# Side-chain chemistry at a minibinder's interface with RidA

The starting design was a helical minibinder of 63 residues, modelled against a surface made mostly of loops on the bacterial enamine deaminase RidA.

Target sequence: MIEIISDEVAYPPKFGSPTSLALQYGNLIFISGMMPWNLERNVVVPGDIEIQTRQALANMDAVLKAAGSSMNNILKITFYLTDIRNKQVVWKVRKEFFGENRPASTLVGVSGLVDPLALLEVDAIACKE

Starting design: NEFAEEVIEMLERAHDRYLPDNPDAKIILKLLKKILKDDPDDDIAYAALQIFYRLFFGPAYDQ

Binder helices 1 and 3 faced the target. From helix 1, Phe3, Glu6, Val7 and Met10 gathered around target Pro46, while Arg13 and Arg17 hydrogen-bonded to the target backbone and Tyr18 lay against target Pro116. From helix 3, Asp43, Tyr46, Leu49 and Gln50 met the target's Arg41–Pro46 loop, and Tyr53 and Phe57 covered target Pro116.

Every structure and effect on binding here came from computation, not experiment. Each round made one or more replacements in the working design, the best found up to that point.

## Helix 3, the tail and the Pro46 patch

In round 1, the short version for Ala60Pro was likely no change in predicted binding. Neither residue held a steady target contact from this position in the binder's tail. Binder Tyr61 picked up target Gly16 and Ser17, and binder Met10 lost target Val45, with no net benefit. The starting design stayed in place.

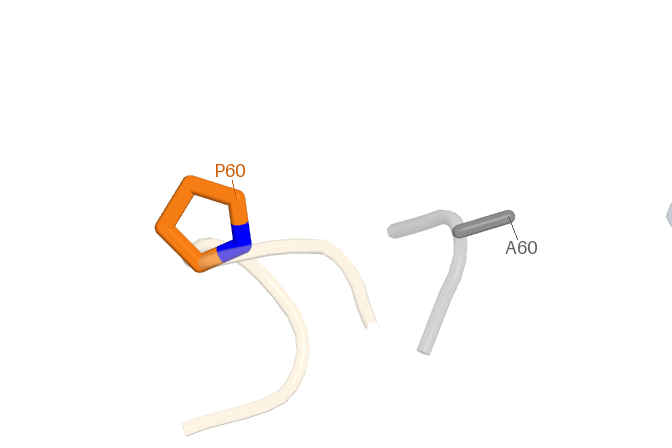
Ala60Pro, with the old binder laid onto the new pose, old side chain gray and new orange; target residues, blue in these close-ups, are too distant to appear here. Only one of the repeated predictions is pictured each time, with dashes for its possible hydrogen bonds; some don't hold up in repeat predictions, and the text doesn't count them.

What Tyr53His did to modelled binding in round 2 was leave it about as it was. Tyrosine had rested on target Asp115, Pro116 and Leu117. Histidine kept the Leu117 contact and hydrogen-bonded to Asp115, so a polar interaction may have made up for the smaller ring. Tyr53 was retained.

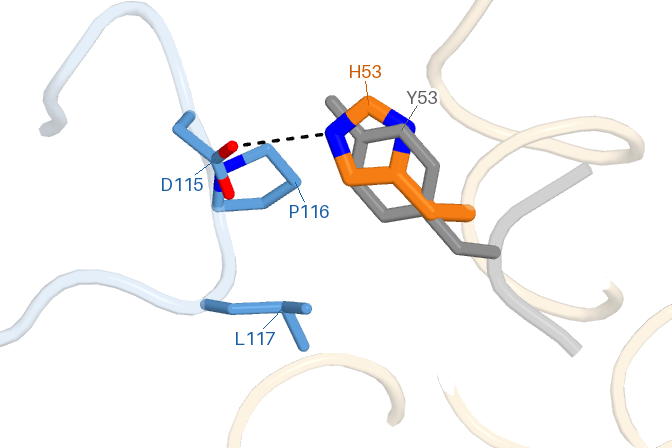
Tyr53His beside target Asp115, Pro116 and Leu117.

Round 3 flagged Met10Ile/Asp43Ala for a large drop in predicted affinity. Met10 had nestled among target Val44, Val45, Pro46 and Leu117, and Asp43 had formed a salt bridge with target Arg41. The variant could not be placed reliably and was discarded. Isoleucine's branched shape, the missing charge or both could have been responsible.

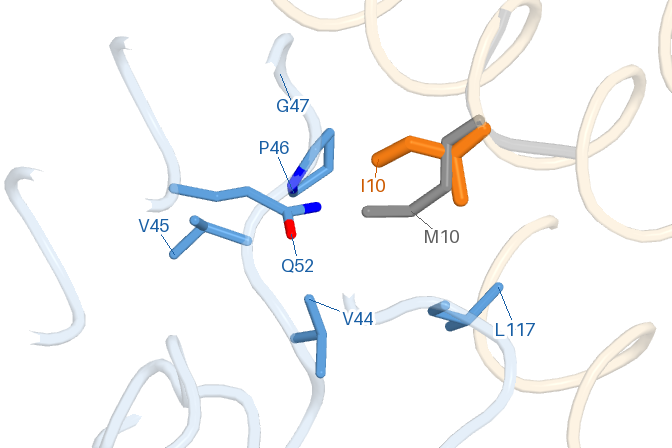
Met10Ile laid onto the earlier pose, near target Val44, Val45, Pro46 and Leu117.

The computed effect of Tyr61Leu on binding, in round 4, was neutral. Neither side chain had a lasting hold on the target, which probably left little to gain or lose. The working design kept its tyrosine.

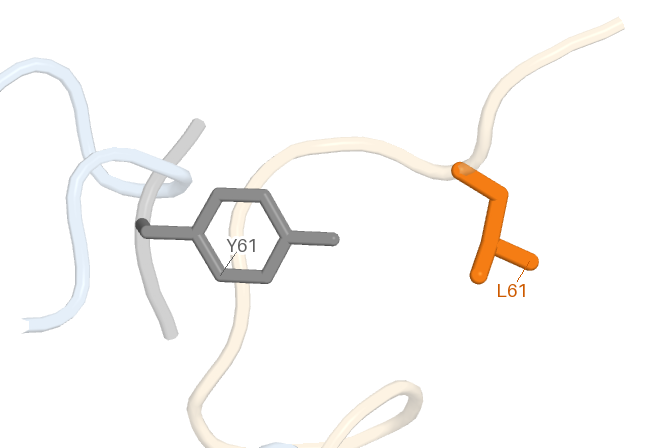
Tyr61Leu, with the old binder laid onto the new pose and no target residue near enough to draw.

For Asp43Leu/Tyr61Trp in round 5, the short version was worse predicted binding. No dependable pose emerged, and the pair was dropped. Leucine could not reproduce the salt bridge from Asp43 to target Arg41, a plausible cost, although the bulky tryptophan in the tail was not tested separately.

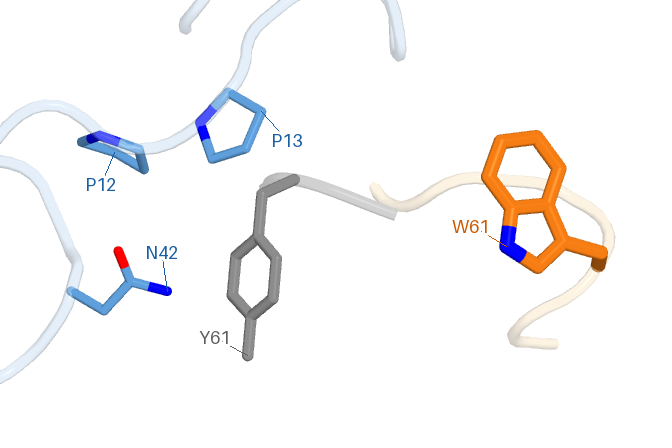
Tyr61Trp laid onto the earlier pose, with target Pro12, Pro13 and Asn42.

What Met10Ala/Ala60Pro did in round 6 was weaken modelled binding. The binder's placement became uncertain, and neither replacement was kept. Since Ala60Pro alone had been neutral, Met10Ala was the likelier cause: a methyl group probably could not span the nonpolar patch that methionine had covered.

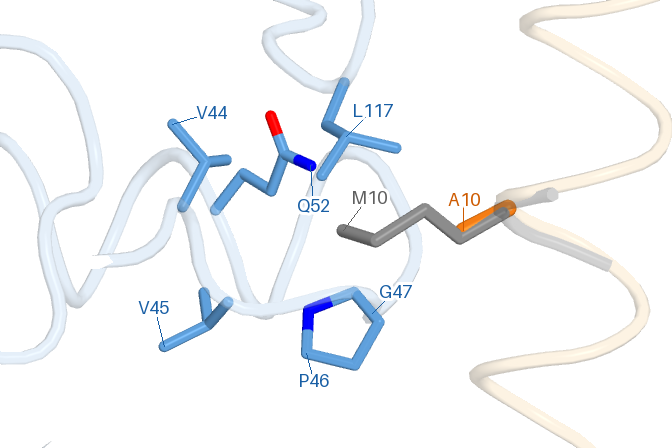
Met10Ala facing target Val44, Val45, Pro46 and Leu117.

Round 7 tested Tyr46Glu, and predicted affinity went down. Tyrosine had hydrogen-bonded to target Asn38 and lain across target Arg41, Val43 and Pro46. Glutamate might have paired with the arginine, but it gave no trustworthy pose, suggesting that charge was a poor substitute for the broad ring. Tyr46 stayed.

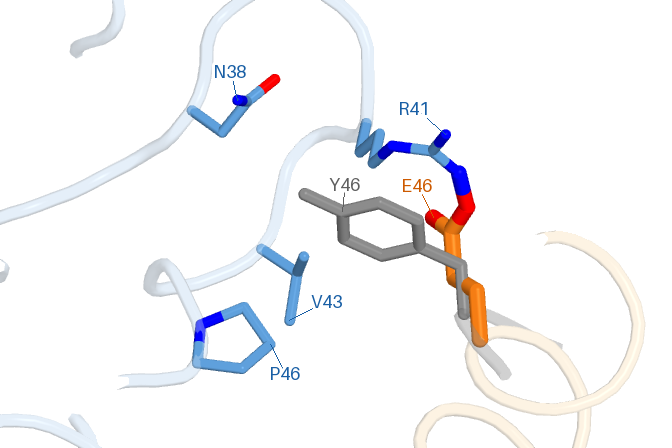
Tyr46Glu with target Asn38, Arg41, Val43 and Pro46.

## Helix 1 and its neighbours

In round 8, the effect of Arg13Gln on computed binding was positive. Arginine had hydrogen-bonded to the backbone of target Gly47 and leaned on target Leu119, whereas glutamine only grazed Leu119. The benefit may have arisen elsewhere: binder Ala14 and Phe52 reached target Pro116, and binder Tyr18 hydrogen-bonded to the backbone of target Leu113, although binder Met10 lost target Val45. This variant became the working design.

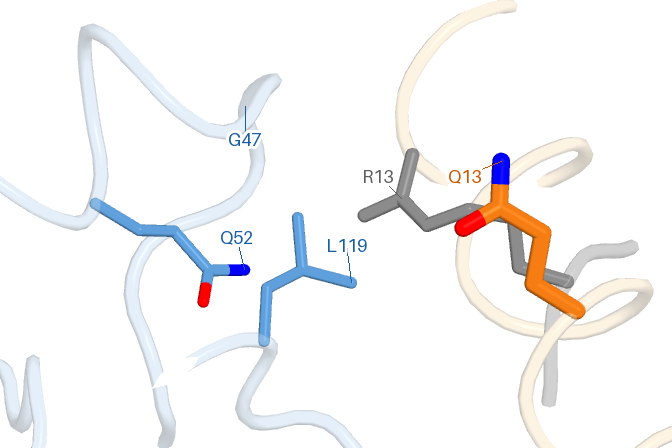
Arg13Gln near target Gly47, Gln52 and Leu119.

The short version for Glu6Gln/Asp62Pro in round 9 was better predicted binding. Glu6 had sat against target Gly47, while Gln6 just brushed target Ile51. Pro62 made slight contact with target Lys14, where Asp62 had had no regular partner, and binder Tyr61 lost target Phe15. Such faint contacts did not explain the gain. Removing negative charge or stiffening the tail might have helped, but neither replacement was isolated. Both were carried forward.

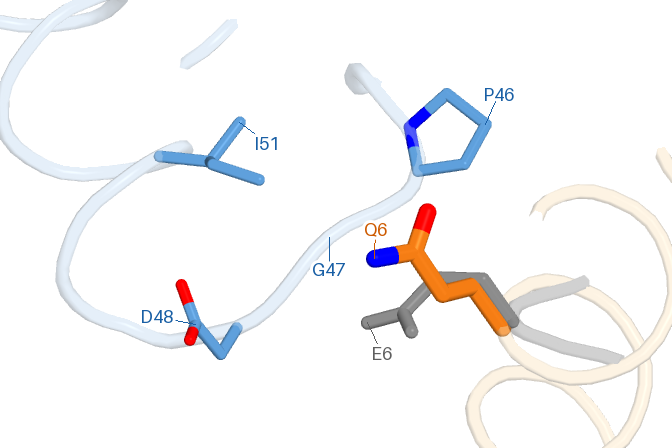
Glu6Gln alongside target Pro46, Gly47, Asp48 and Ile51.

What Tyr18Phe/Tyr46Phe did to modelled binding in round 10 was weaken it greatly. Both rings remained, but without their hydroxyls the binder had no convincing placement. In the working design, Tyr18 touched target Gly112 and Pro116 and hydrogen-bonded to the Leu113 backbone, while Tyr46 contributed packing alone. That hinted at the Tyr18 hydroxyl without proving its role. Both tyrosines were retained.

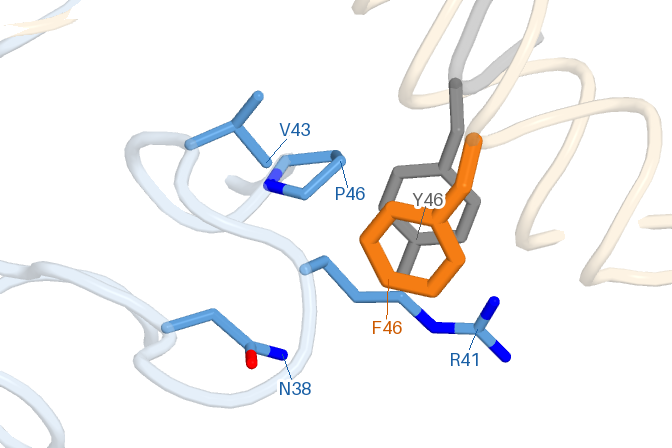
Tyr46Phe with target Asn38, Arg41, Val43 and Pro46.

Round 11 flagged Leu11Lys for a steep fall in predicted affinity. Leu11 had only skimmed target Leu117, so direct contact hardly accounted for the loss of a reliable pose. The leucine may have supported the binder's own hydrophobic core, where a charge would be costly. The replacement was rejected.

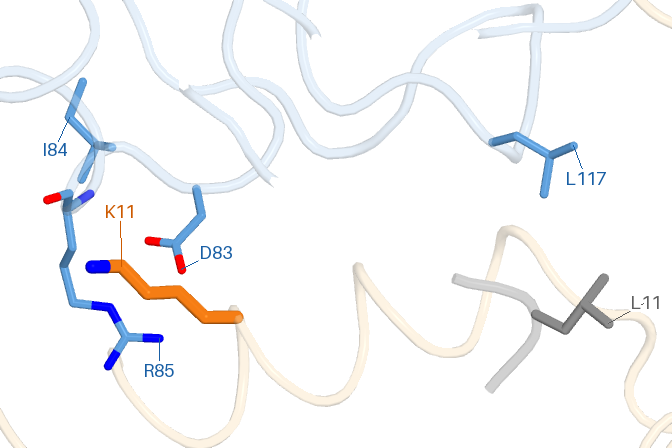
Leu11Lys laid onto the earlier pose, with target Asp83, Ile84, Arg85 and Leu117.

The effect of Gln13Arg on computed binding, in round 12, was positive. Arginine turned a glancing contact with target Leu119 into fuller packing, and binder Arg17 regained its hydrogen bond to the backbone of target Ser111. The reversal joined the working design. Opposite replacements had now each helped, which the contacts did not fully explain. The preference at position 13 may have changed with the arrival of Gln6 and Pro62.

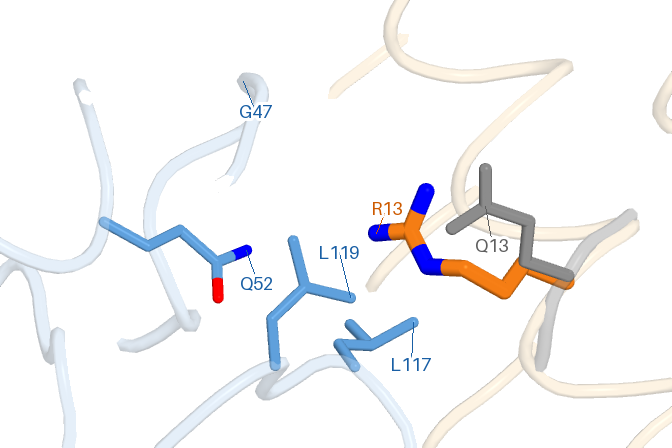
Gln13Arg near target Gly47, Gln52, Leu117 and Leu119.

## The nonpolar centre and its rim

For Leu49Asp in round 13, the short version was far worse predicted binding. Leucine had fitted against target Val43 and Leu117. Aspartate left the pose unresolved, probably because burying a carboxylate there would strip away its water without supplying a polar partner. Leu49 stayed.

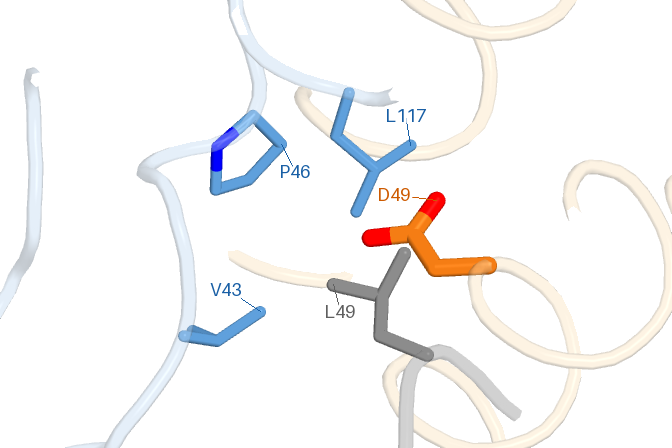
Leu49Asp facing target Val43, Pro46 and Leu117.

What Tyr61His did in round 14 was leave modelled binding essentially unchanged. Tyrosine had lightly touched target Trp37 and Asn42, and histidine made no persistent contact. As with leucine earlier, this tail position seemed to contribute little, and the replacement was not adopted.

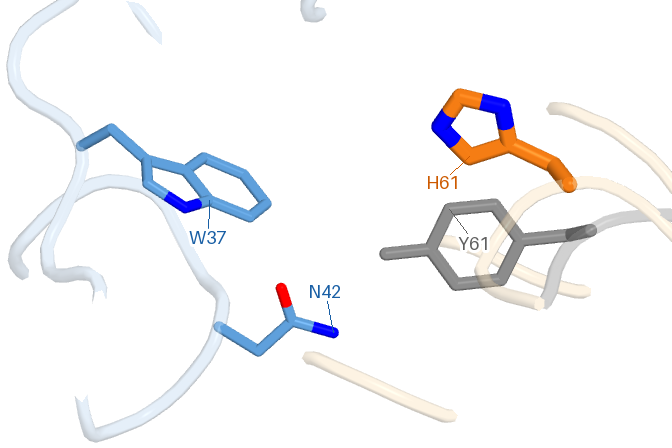
Tyr61His near target Trp37 and Asn42.

Round 15 tested Arg17Leu, and predicted affinity went sharply down. Arginine had hydrogen-bonded to the backbones of target Thr82 and Ser111, which leucine's side chain could not do. The binder shifted: its Ala14 left target Pro116, and its Tyr18 left target Gly112 and Leu113. New contacts, including hydrogen bonds from binder Arg13 to the target Leu117 backbone and from binder Tyr46 to target Asn38, did not compensate. Arg17 appeared to anchor this end of helix 1 and was kept.

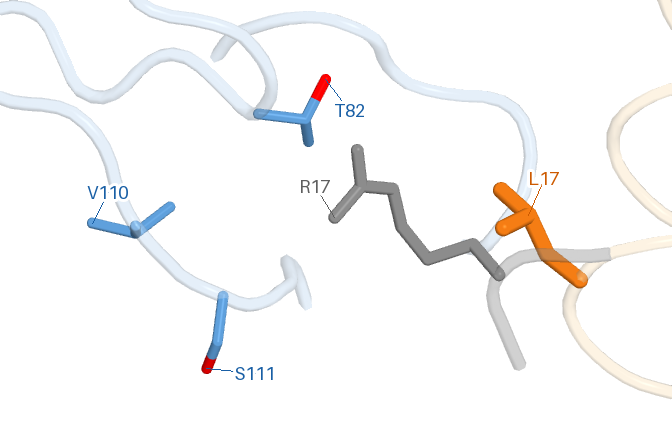
Arg17Leu beside target Thr82, Val110 and Ser111.

## Along the Arg41–Gly47 loop

In round 16, the effect of Gln6Tyr/Asp42Glu on computed binding was negative. Where glutamine had grazed target Gly47 and Ile51, tyrosine spread over those residues plus Pro46 and Asp48. Glu42 formed a salt bridge with target Arg41 that the shorter aspartate had lacked, and binder Met10 recovered target Val45. The added contacts did not explain the decline, and the pair was set aside.

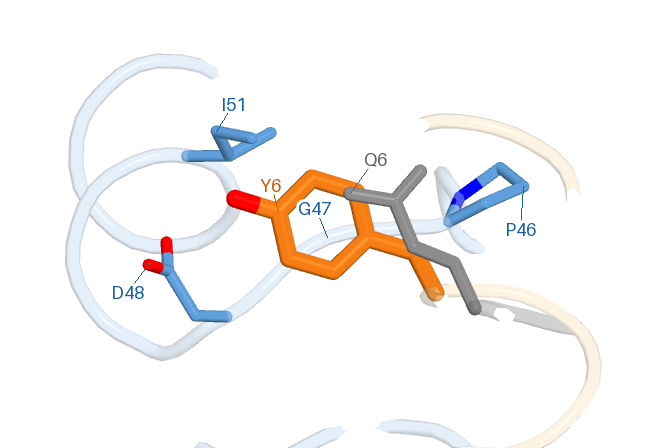
Gln6Tyr against target Pro46, Gly47, Asp48 and Ile51.

The short version for Asp42Glu alone, in round 17, was far worse predicted binding. The salt bridge to target Arg41 formed again, but the binder moved. Its Ala14 and Tyr18 lost the same contacts as in round 15, despite gains at target Asn38, Pro46 and Gly47. The new bridge may have drawn the binder out of a better position, and Tyr6 may have softened that cost in the previous round. Asp42 remained.

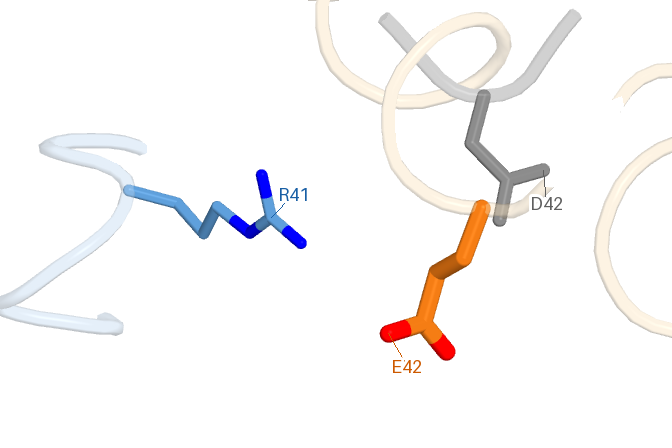
Asp42Glu with target Arg41.

What Met10Gln/Gln50Arg did to modelled binding in round 18 was weaken it severely. Met10 had covered target Val44, Pro46 and Leu117, while Gln50 had touched target Val43 and hydrogen-bonded to the backbones of target Arg41 and Asn42. The variant had no credible pose and was discarded. An amide on the nonpolar patch, a larger positive side chain near target Arg41, or both could have done the damage.

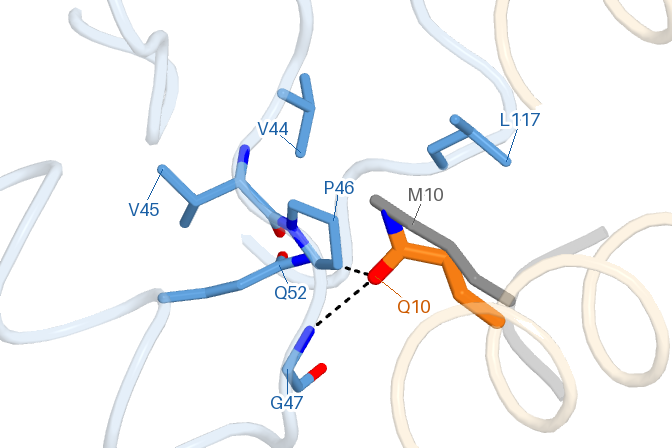
Met10Gln facing target Val44, Val45, Pro46 and Leu117.

## What this RidA surface asked of a binder

The best design was the one from round 12: NEFAEQVIEMLERAHDRYLPDNPDAKIILKLLKKILKDDPDDDIAYAALQIFYRLFFGPAYPQ

It differed from the start only by Glu6Gln/Asp62Pro, yet its predicted binding was far better, and its interface was modelled with confidence.

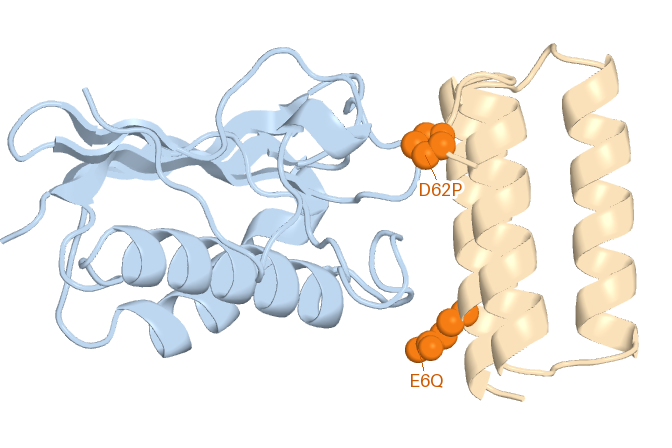
The final complex, with the target pale blue, the binder pale orange and side chains that differ from the start as orange spheres.

The predictions favored a nonpolar centre over target Val43, Pro46 and Leu117, supplied by the binder's flexible Met10, aliphatic Leu49 and aromatic Tyr46, with Phe3, Val7 and Leu11 nearby. Around target Pro116, the best design placed small Ala14 and the rings of Tyr18, Phe52, Tyr53, Phe56 and Phe57. Histidine had been tolerated at position 53 in the starting design.

At the rim, they favored polar anchors on the binder: Arg17, Tyr18 and Gln50 bonding to the target backbone, and Asp43 pairing with target Arg41. Of these, only Arg17 was tested alone. Gln6 and Pro62 were favored as a pair, with arginine at position 13 in their presence, while single replacements at binder positions 60 and 61 mattered little.

The predictions argued against the charged replacements tried at binder positions 11, 46 and 49, against shortening Met10, and against removing the rim's hydrogen-bonding groups. They also disfavored lengthening binder Asp42 to glutamate, whose extra salt bridge came with weaker predicted binding both times it was tried.